Mutations in a minibinder against an Aeromonas Sel1 repeat protein

The binder covered a largely helical surface of its target, a Sel1 repeat family protein from Aeromonas. This surface ran from a patch of aromatic and aliphatic side chains bordered by charged residues, across a hydrophobic loop, to the last helix and tail of the modelled chain. The binder had 90 residues, arranged as two helices joined by a loop.

Target sequence: MKQDDFNYIKSLITKAMAGDKFSQMDLAIVYHKGELTDVDLVEACYWYEKAALQGLPMAEFSIAFMLEHGLGTAKNEAQALYWYEKAAEHGVKEALFTLGVMYEEGRGCTQDLEKANIFYYKCANLNCPQAIDKLRDLGLIIEDIWVNAWLGFSSVH

Starting binder sequence: MDEELKELKKKFSKVKKEIKELLEKKKKARDKFLELADSLGFPGGPKGSDGEYKEVLEALRELISILKRIEKKIAIGMRLYLKIKKLKKQ

Predicted complex (target, then binder):
């Protein structure tokens, strides 16, 4: 480890322990990615949760992902659902498609296909390709450009 | 033959008009759904108001109903279009 990297990590730890949510997020990423130190998913979860409790949306998304997959913590789909919903409320669009899938499959919750579709439509309205494809597979989307092209093409005068 | 073609063209024009009207209804229904869904938050938001959640679900069901009507009308229109083209080639 380079001396500059060691000094950077020490600075992150000091700021994170003082309660700085952005440093808590950065420290969690250091432990999660292992670019400056060895991977430590348990430490990553701890610092993601600290930042998430302070309302940092990307930390909310990150701890949800780790809970969903049991990374550095026991798998807990109910708690993952809670944090994904917080992340989505705070503007993390990537959580919307996952929420749709979780409600469709009943993971961490009772299955609710109508609620799943609400999340898919919200995600699709933000141009999420996966949600658009999902709605198309379900027969729940018609693209205006296709209909308007048909109306213009199908002249019989 | 001339009467049959004239009648098919009339039906086709009516179907195209109906599709255009449904597209406008779809736009309004989509905007209403998204406004309600955004103002109430997500389905995981305040669940203490059944009326608010019901309103979002009703708006979604209306949007889906309109989408299905458009699909049906396009299918009808395509069949009419093909019949008209076949008769004009004879």
């Amino acid at each position: 480890m380079k001396q500059d990297d060691f000094n950077y990590i020490k600075s992150l730890i000091t700021k994170a322990m003082a309660g700085d949510k952005f440093s808590q997020m950065d420290l969690a990423i250091v432990y999660h990615k292992g670019e400056l130190t060895d991977v430590d998913l348990v430490e990553a979860c701890y610092w993601y949760e600290k930042a998430a409790l302070q309302g940092l949306p990307m930390a909310e998304f990150s701890i949800a992902f780790m809970l969903e997959h049991g990374l550095g913590t026991a798998k807990n789909e109910a708690q993952a659902l809670y944090w994904y919903e917080k992340a989505a409320e705070h503007g993390v669009k990537e959580a919307l498609f996952t929420l749709g899938v979780m409600y469709e499959e009943g993971r961490g919750c009772t299955q609710d296909l109508e609620k799943a579709n609400i999340f898919y439509y919200k995600c699709a309205n933000l141009n999420c390709p996966q949600a658009i494809d999902k709605l198309r597979d379900l027969g729940l989307i018609i693209e205006d450009i296709w209909v308007n092209a048909w109306l213009g093409f199908s002249s019989v005068h | 033959m001339d009467e049959e073609l004239k009648e098919l063209k009339k039906k086709f024009s009516k179907v195209k008009k109906e599709i255009k009207e449904l597209l406008e209804k779809k736009k309004k229904a989509r905007d209403k759904f998204l406004e309600l869904a955004d103002s109430l938050g997500f389905p995981g938001g305040p669940k203490g108001s059944d009326g608010e959640y019901k309103e979002v679900l009703e708006a979604l069901r209306e949007l889906i109903s309109i989408l299905k009507r458009i699909e049906k009308k396009i299918a009808i229109g395509m069949r009419l279009y093909l019949k008209i083209k076949k008769l004009k080639k004879q």

All structures and binding outcomes here, however believable, were computed rather than measured. Each mutant was made from the parent, the best binder up to that point, and compared with it.

1. Leu34Phe, Arg61Gln and Ile74Arg changed both binder helices. Leu34, in the first, had rested on target Asn125; in the second, Arg61 had formed a salt bridge with target Glu114, and Ile74 had lain against target Val147 and Trp150. The mutant underperformed in silico and was dropped. It had no reliable placement on the target, perhaps because it lost an ion pair while putting a charge on a hydrophobic patch.

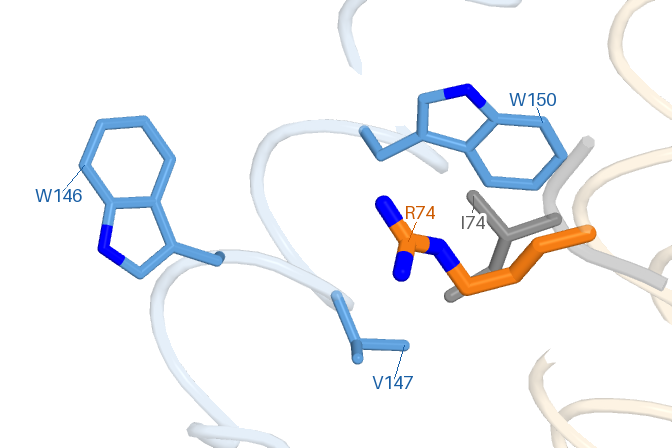
Ile74Arg is shown near target Trp146, Val147 and Trp150, with the old side chain gray, the new one orange and target residues blue. Throughout, dashed lines are the polar contacts of just the one model drawn; the text goes by what most predictions agree on, which may be fewer bonds.

2. Lys16Glu and Leu34Ala in the first helix came with Gly44Ala and Gly45Asp in the loop. Lys16 had touched target Leu151 and hydrogen-bonded to its backbone, Leu34 had met target Asn125, and Gly44 had grazed target Glu85; Gly45 had no stable partner. This combination underperformed the parent. Its binding mode was uncertain, so the cause could not be traced.

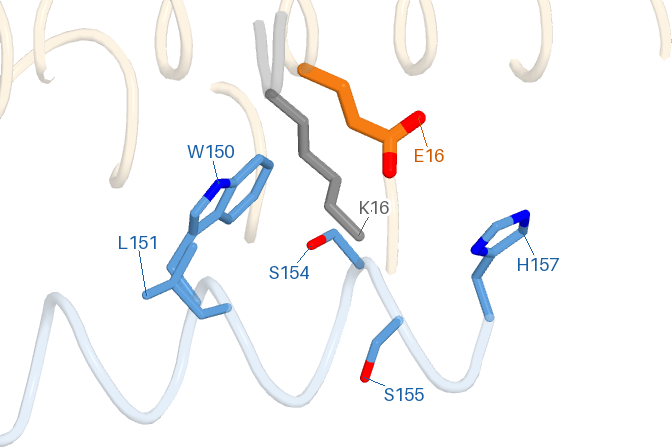
Lys16Glu is shown with target Trp150, Leu151 and Ser154.

3. Lys16Gln, Pro43Ala and Leu67Thr replaced the lysine on target Leu151, a loop proline without lasting contacts, and a second-helix leucine on target Leu140 and Ile142. The computed result was about even, and the parent stayed. Gln16 still touched target Leu151 without the hydrogen bond, while Thr67 met target Ile141 and Ile142. New packing of binder Ile70 on target Val147 may have offset the losses.

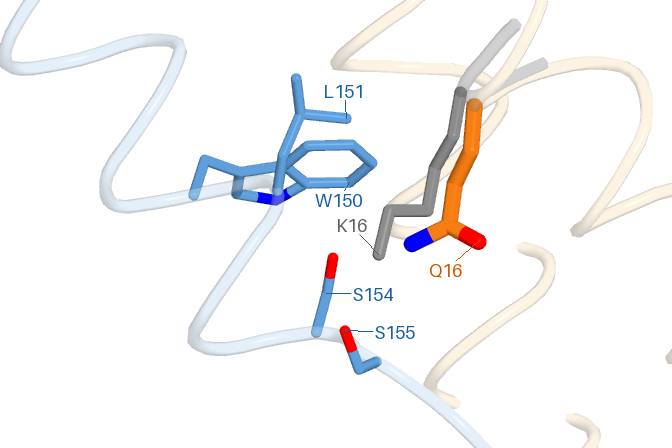
Lys16Gln appears beside target Trp150, Leu151 and Ser154.

4. Arg30Glu altered a first-helix residue with no steady partner, while Val56Ala, Leu57Phe and Tyr81His altered second-helix contacts with target Ile118, Glu114, and Ser154 plus Val156, respectively. In silico, the mutant underperformed. No dependable pose emerged; shrinking one packing residue while enlarging its neighbour may have spoiled the fit.

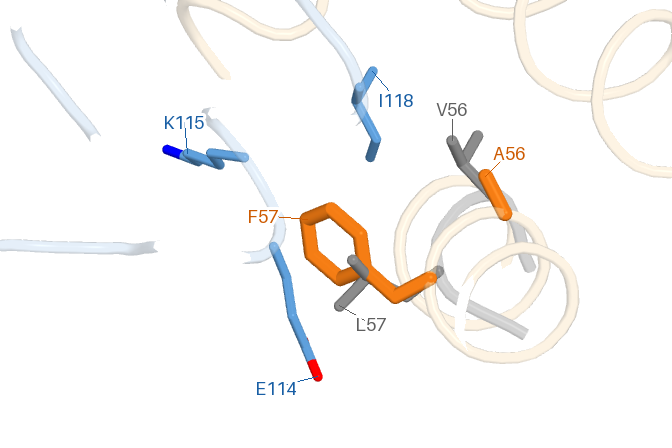
Leu57Phe and Val56Ala are drawn with target Glu114, Lys115 and Ile118.

5. Asp38Glu lengthened an acidic first-helix side chain that had brushed target Lys122. The mutant roughly matched the parent and was not kept. Glu38 found no lasting contact, although the backbone of binder Gly41 gained a hydrogen bond to target Lys122. Position 38 seemed peripheral.

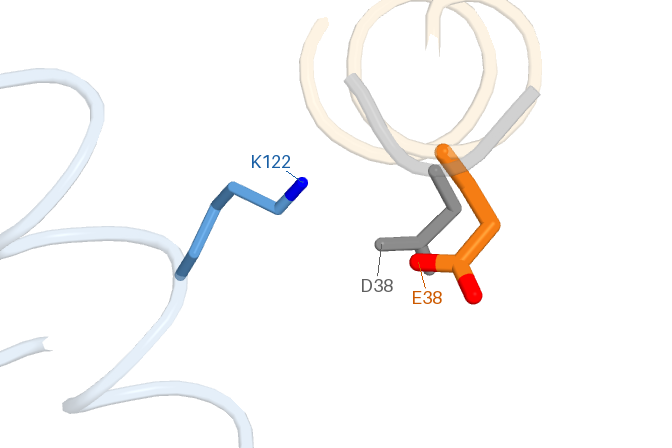
Asp38Glu is shown near target Lys122.

6. Met78Asp put a short, charged side chain where a second-helix methionine had leaned on target Trp150. It outperformed the starting design in silico and became the parent. Asp78 hydrogen-bonded to that tryptophan, and binder Lys16 and Ile70 gained packing on target Trp150 and Val147, respectively. Since an indole NH can donate a hydrogen bond, an acceptor probably suited this spot better than a nonpolar contact.

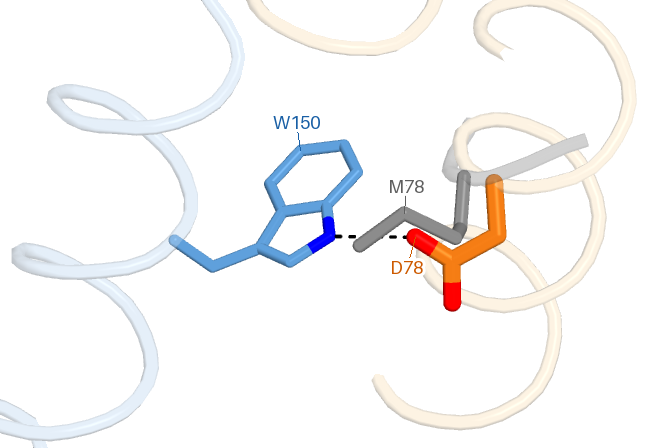
Met78Asp appears beside target Trp150.

7. Lys16Glu was paired with Phe42Val. Lys16 had contacted target Trp150 and Leu151, and Phe42 had reached from the loop to target Ala88, Glu89, Leu96, Phe119 and Lys122. The pair underperformed the new parent. Glu16 kept only its packing on target Leu151, Val42 scarcely reached target Lys122, and binder Arg30 lost a hydrogen bond to target Asn125. Thinner contact at both ends of the interface was the likely cost.

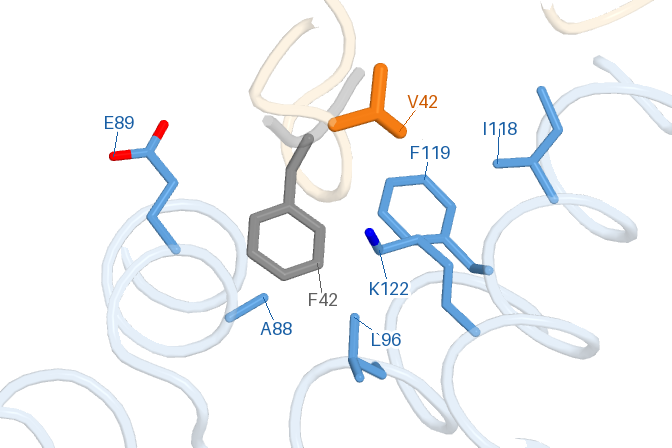
Phe42Val is drawn with target Ala88, Glu89, Leu96, Phe119 and Lys122.

8. Ile74Leu exchanged isomers at a position resting on target Trp150. Predicted performance was essentially unchanged, so the parent remained. Leu74 held the same contact, suggesting that either shape fitted. Binder Pro43 picked up target Ile118, while binder Ile70 lost target Val147.

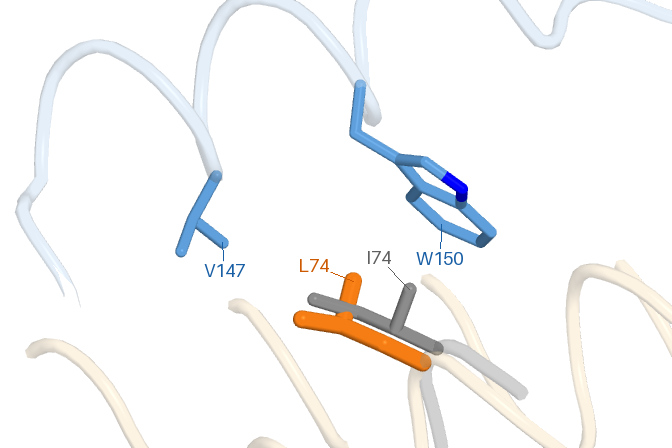
Ile74Leu is shown with target Val147 and Trp150.

9. Arg61Phe, Gly77Val and Tyr81Leu all lay in the second helix. Arg61 had paired with target Glu114, while Gly77 and Tyr81 had skimmed target Trp150 and Ser155, respectively. The mutant underperformed by a wide margin in silico and could not be placed with confidence. Loss of the salt bridge or crowding beside the tryptophan may have contributed.

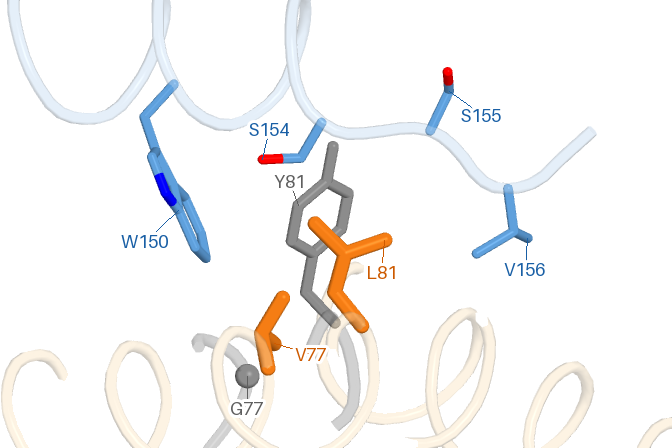
Tyr81Leu and Gly77Val appear with target Trp150, Ser154, Ser155 and Val156.

10. Leu34Met, Asp38Asn and Leu67Ile were conservative changes at contacts with target Asn125, Lys122 (a faint one) and Ile142, respectively. Together they outperformed the parent and were carried forward. Met34 added target Lys122, Ile67 added target Ile141, and Asn38 stayed marginal. Binder Lys68 also hydrogen-bonded to the backbone of target Gly139. These gains plausibly outweighed packing lost by binder Leu60 and Ile70, but no single mutation could be credited.

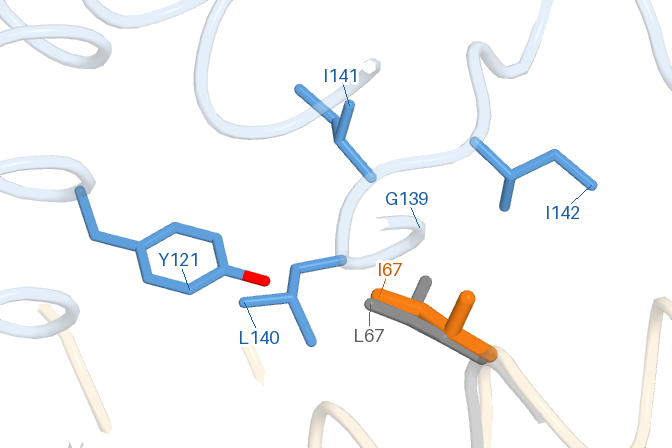
Leu67Ile is drawn with target Tyr121, Leu140, Ile141 and Ile142.

11. Lys68Leu, Ile74Phe and Asp78Met made the second helix more hydrophobic. Lys68 and Asp78 had hydrogen-bonded to target Gly139 and Trp150, and Ile74 had nestled against target Trp146, Val147 and Trp150. In silico, this mutant underperformed severely. Its pose was unresolved, but neither Leu68 nor Met78 could be expected to preserve those hydrogen bonds, and Phe74 may have been too bulky.

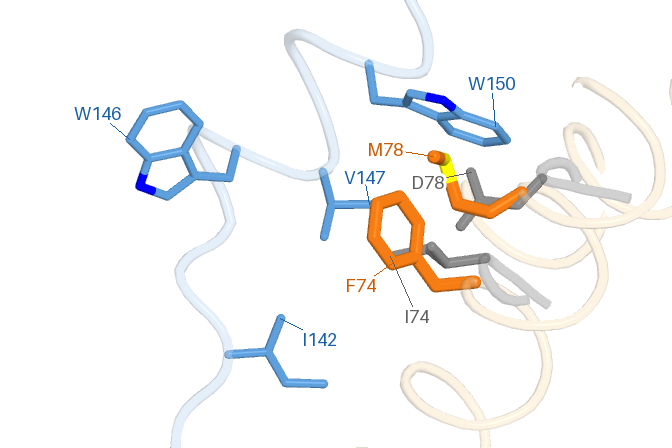
Ile74Phe and Asp78Met are shown with target Ile142, Trp146, Val147 and Trp150.

12. Gly45Tyr and Glu71Phe introduced aromatic rings into the loop and second helix. Gly45 had only grazed target Lys115, as had Glu71 target Gly139 and Ile142. The mutant outperformed the parent in silico and replaced it. Tyr45 lay across target Lys115, Ile118 and Phe119, and Phe71 settled on target Gly139 and Ile142. Together they probably buried enough extra surface to outweigh losing the binder's Lys68 hydrogen bond and some packing on target Val147.

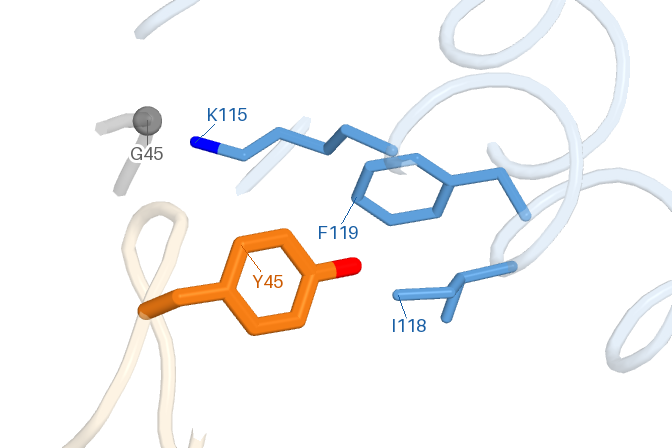
Gly45Tyr appears with target Lys115, Ile118 and Phe119, the old binder overlaid on the new pose.

13. Phe12Leu accompanied Lys16Glu and Phe42Val. Phe12, in the first helix, had covered target Trp150, Ser154 and Val156; Lys16 had held target Trp150 and Leu151; and Phe42 had met target Ala88, Glu89 and Phe119. The result was a near tie, leaving the parent in place. Leu12 made little contact, but Glu16 hydrogen-bonded to target Ser154 and the Ser155 backbone, and Val42 kept the phenylalanine's partners and added target Glu85. The contrast with mutant 7 suggested that these two mutations depended on their surroundings.

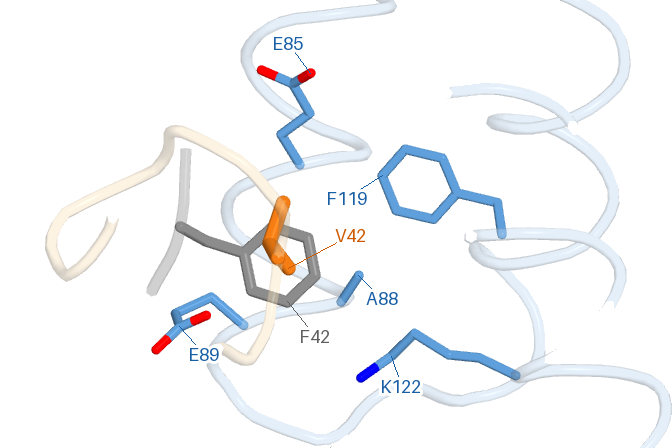
Phe42Val is shown with target Glu85, Ala88, Glu89 and Phe119.

14. Phe12Gln, Tyr45Phe, Arg61Tyr and Ile64Lys spanned the interface. Phe12 had contacted target Trp150 and the tail, Tyr45 the patch around target Ile118, Arg61 target Glu114, and Ile64 target Leu140. The mutant greatly underperformed in silico, with no trustworthy pose. Possible causes included the missing salt bridge and polar side chains facing hydrophobic surface.

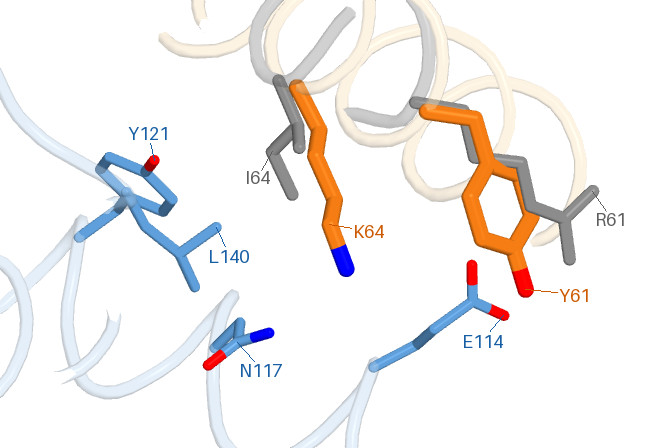
Ile64Lys and Arg61Tyr are drawn with target Glu114, Asn117, Tyr121 and Leu140, the mutant overlaid on the parent's pose.

15. Phe42Val was combined with Leu63Phe, Ile74Leu and Asp78Asn in the second helix. Phe42 had touched target Ala88, Glu89 and Phe119, Leu63 target Tyr121, and both Ile74 and Asp78 target Trp150. This set outperformed the parent in silico and was kept. All four positions retained their partners, Asn78 still by a hydrogen bond, and Val42 added target Glu85. Binder Pro43 gained target Lys115 and Ile118, while binder Tyr45 shifted toward target Glu89. Loop repacking and aromatic contact by Phe63 may both have helped, though neither was tested alone.

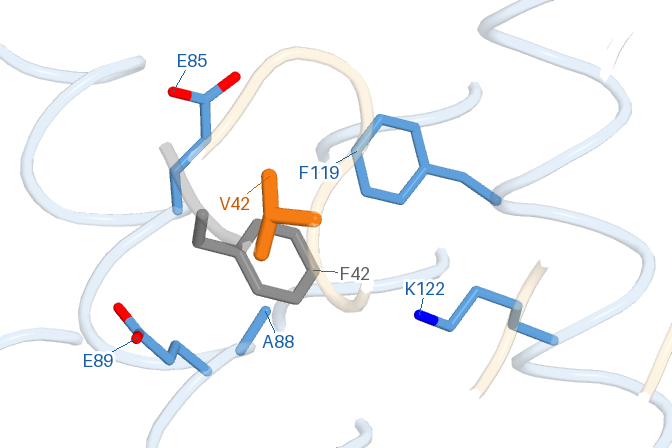
Phe42Val appears beside target Glu85, Ala88, Glu89, Phe119 and Lys122.

Mutant 15 was the best design overall and far outperformed the start in silico, with a confidently predicted interface. It carried Leu34Met, Asp38Asn, Phe42Val, Gly45Tyr, Leu63Phe, Leu67Ile, Glu71Phe, Ile74Leu and Met78Asn.

Final binder sequence: MDEELKELKKKFSKVKKEIKELLEKKKKARDKFMELANSLGVPGYPKGSDGEYKEVLEALREFISIIKRIFKKLAIGNRLYLKIKKLKKQ

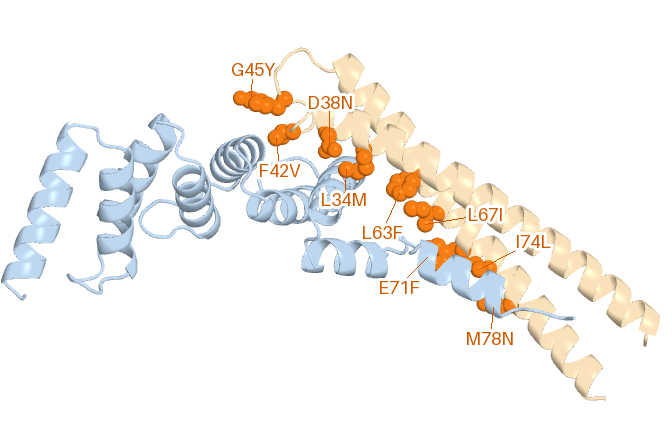
The final complex is shown with the target pale blue, the binder pale orange and side chains that differ from the start as orange spheres.

The predictions favored a long hydrophobic face with a few well-placed polar groups. Binder Phe33, Val56, Leu60 and Phe63 covered target Ile118 and Tyr121, while binder Ile64, Ile67 and Phe71 covered the target loop from Gly139 to Ile142. Target Trp150 suited nonpolar packing from binder positions 12, 19 and 74, plus a hydrogen-bond acceptor, Asp or Asn, at 78. Met78Asp was the only gain isolated to one mutation. Binder Lys26 and Arg61 supplied positive charge for target Asp144 and Glu114. In the binder loop, the best designs had tyrosine at 45, and valine at 42 packed well only in backgrounds that included it.

The predictions argued against replacing binder Arg61, putting lysine at 64, or putting arginine or phenylalanine at 74, where isoleucine and leucine both served. Every mutant with one of those changes lost a reliable pose, although each also carried other mutations, so the individual penalties remained inferences.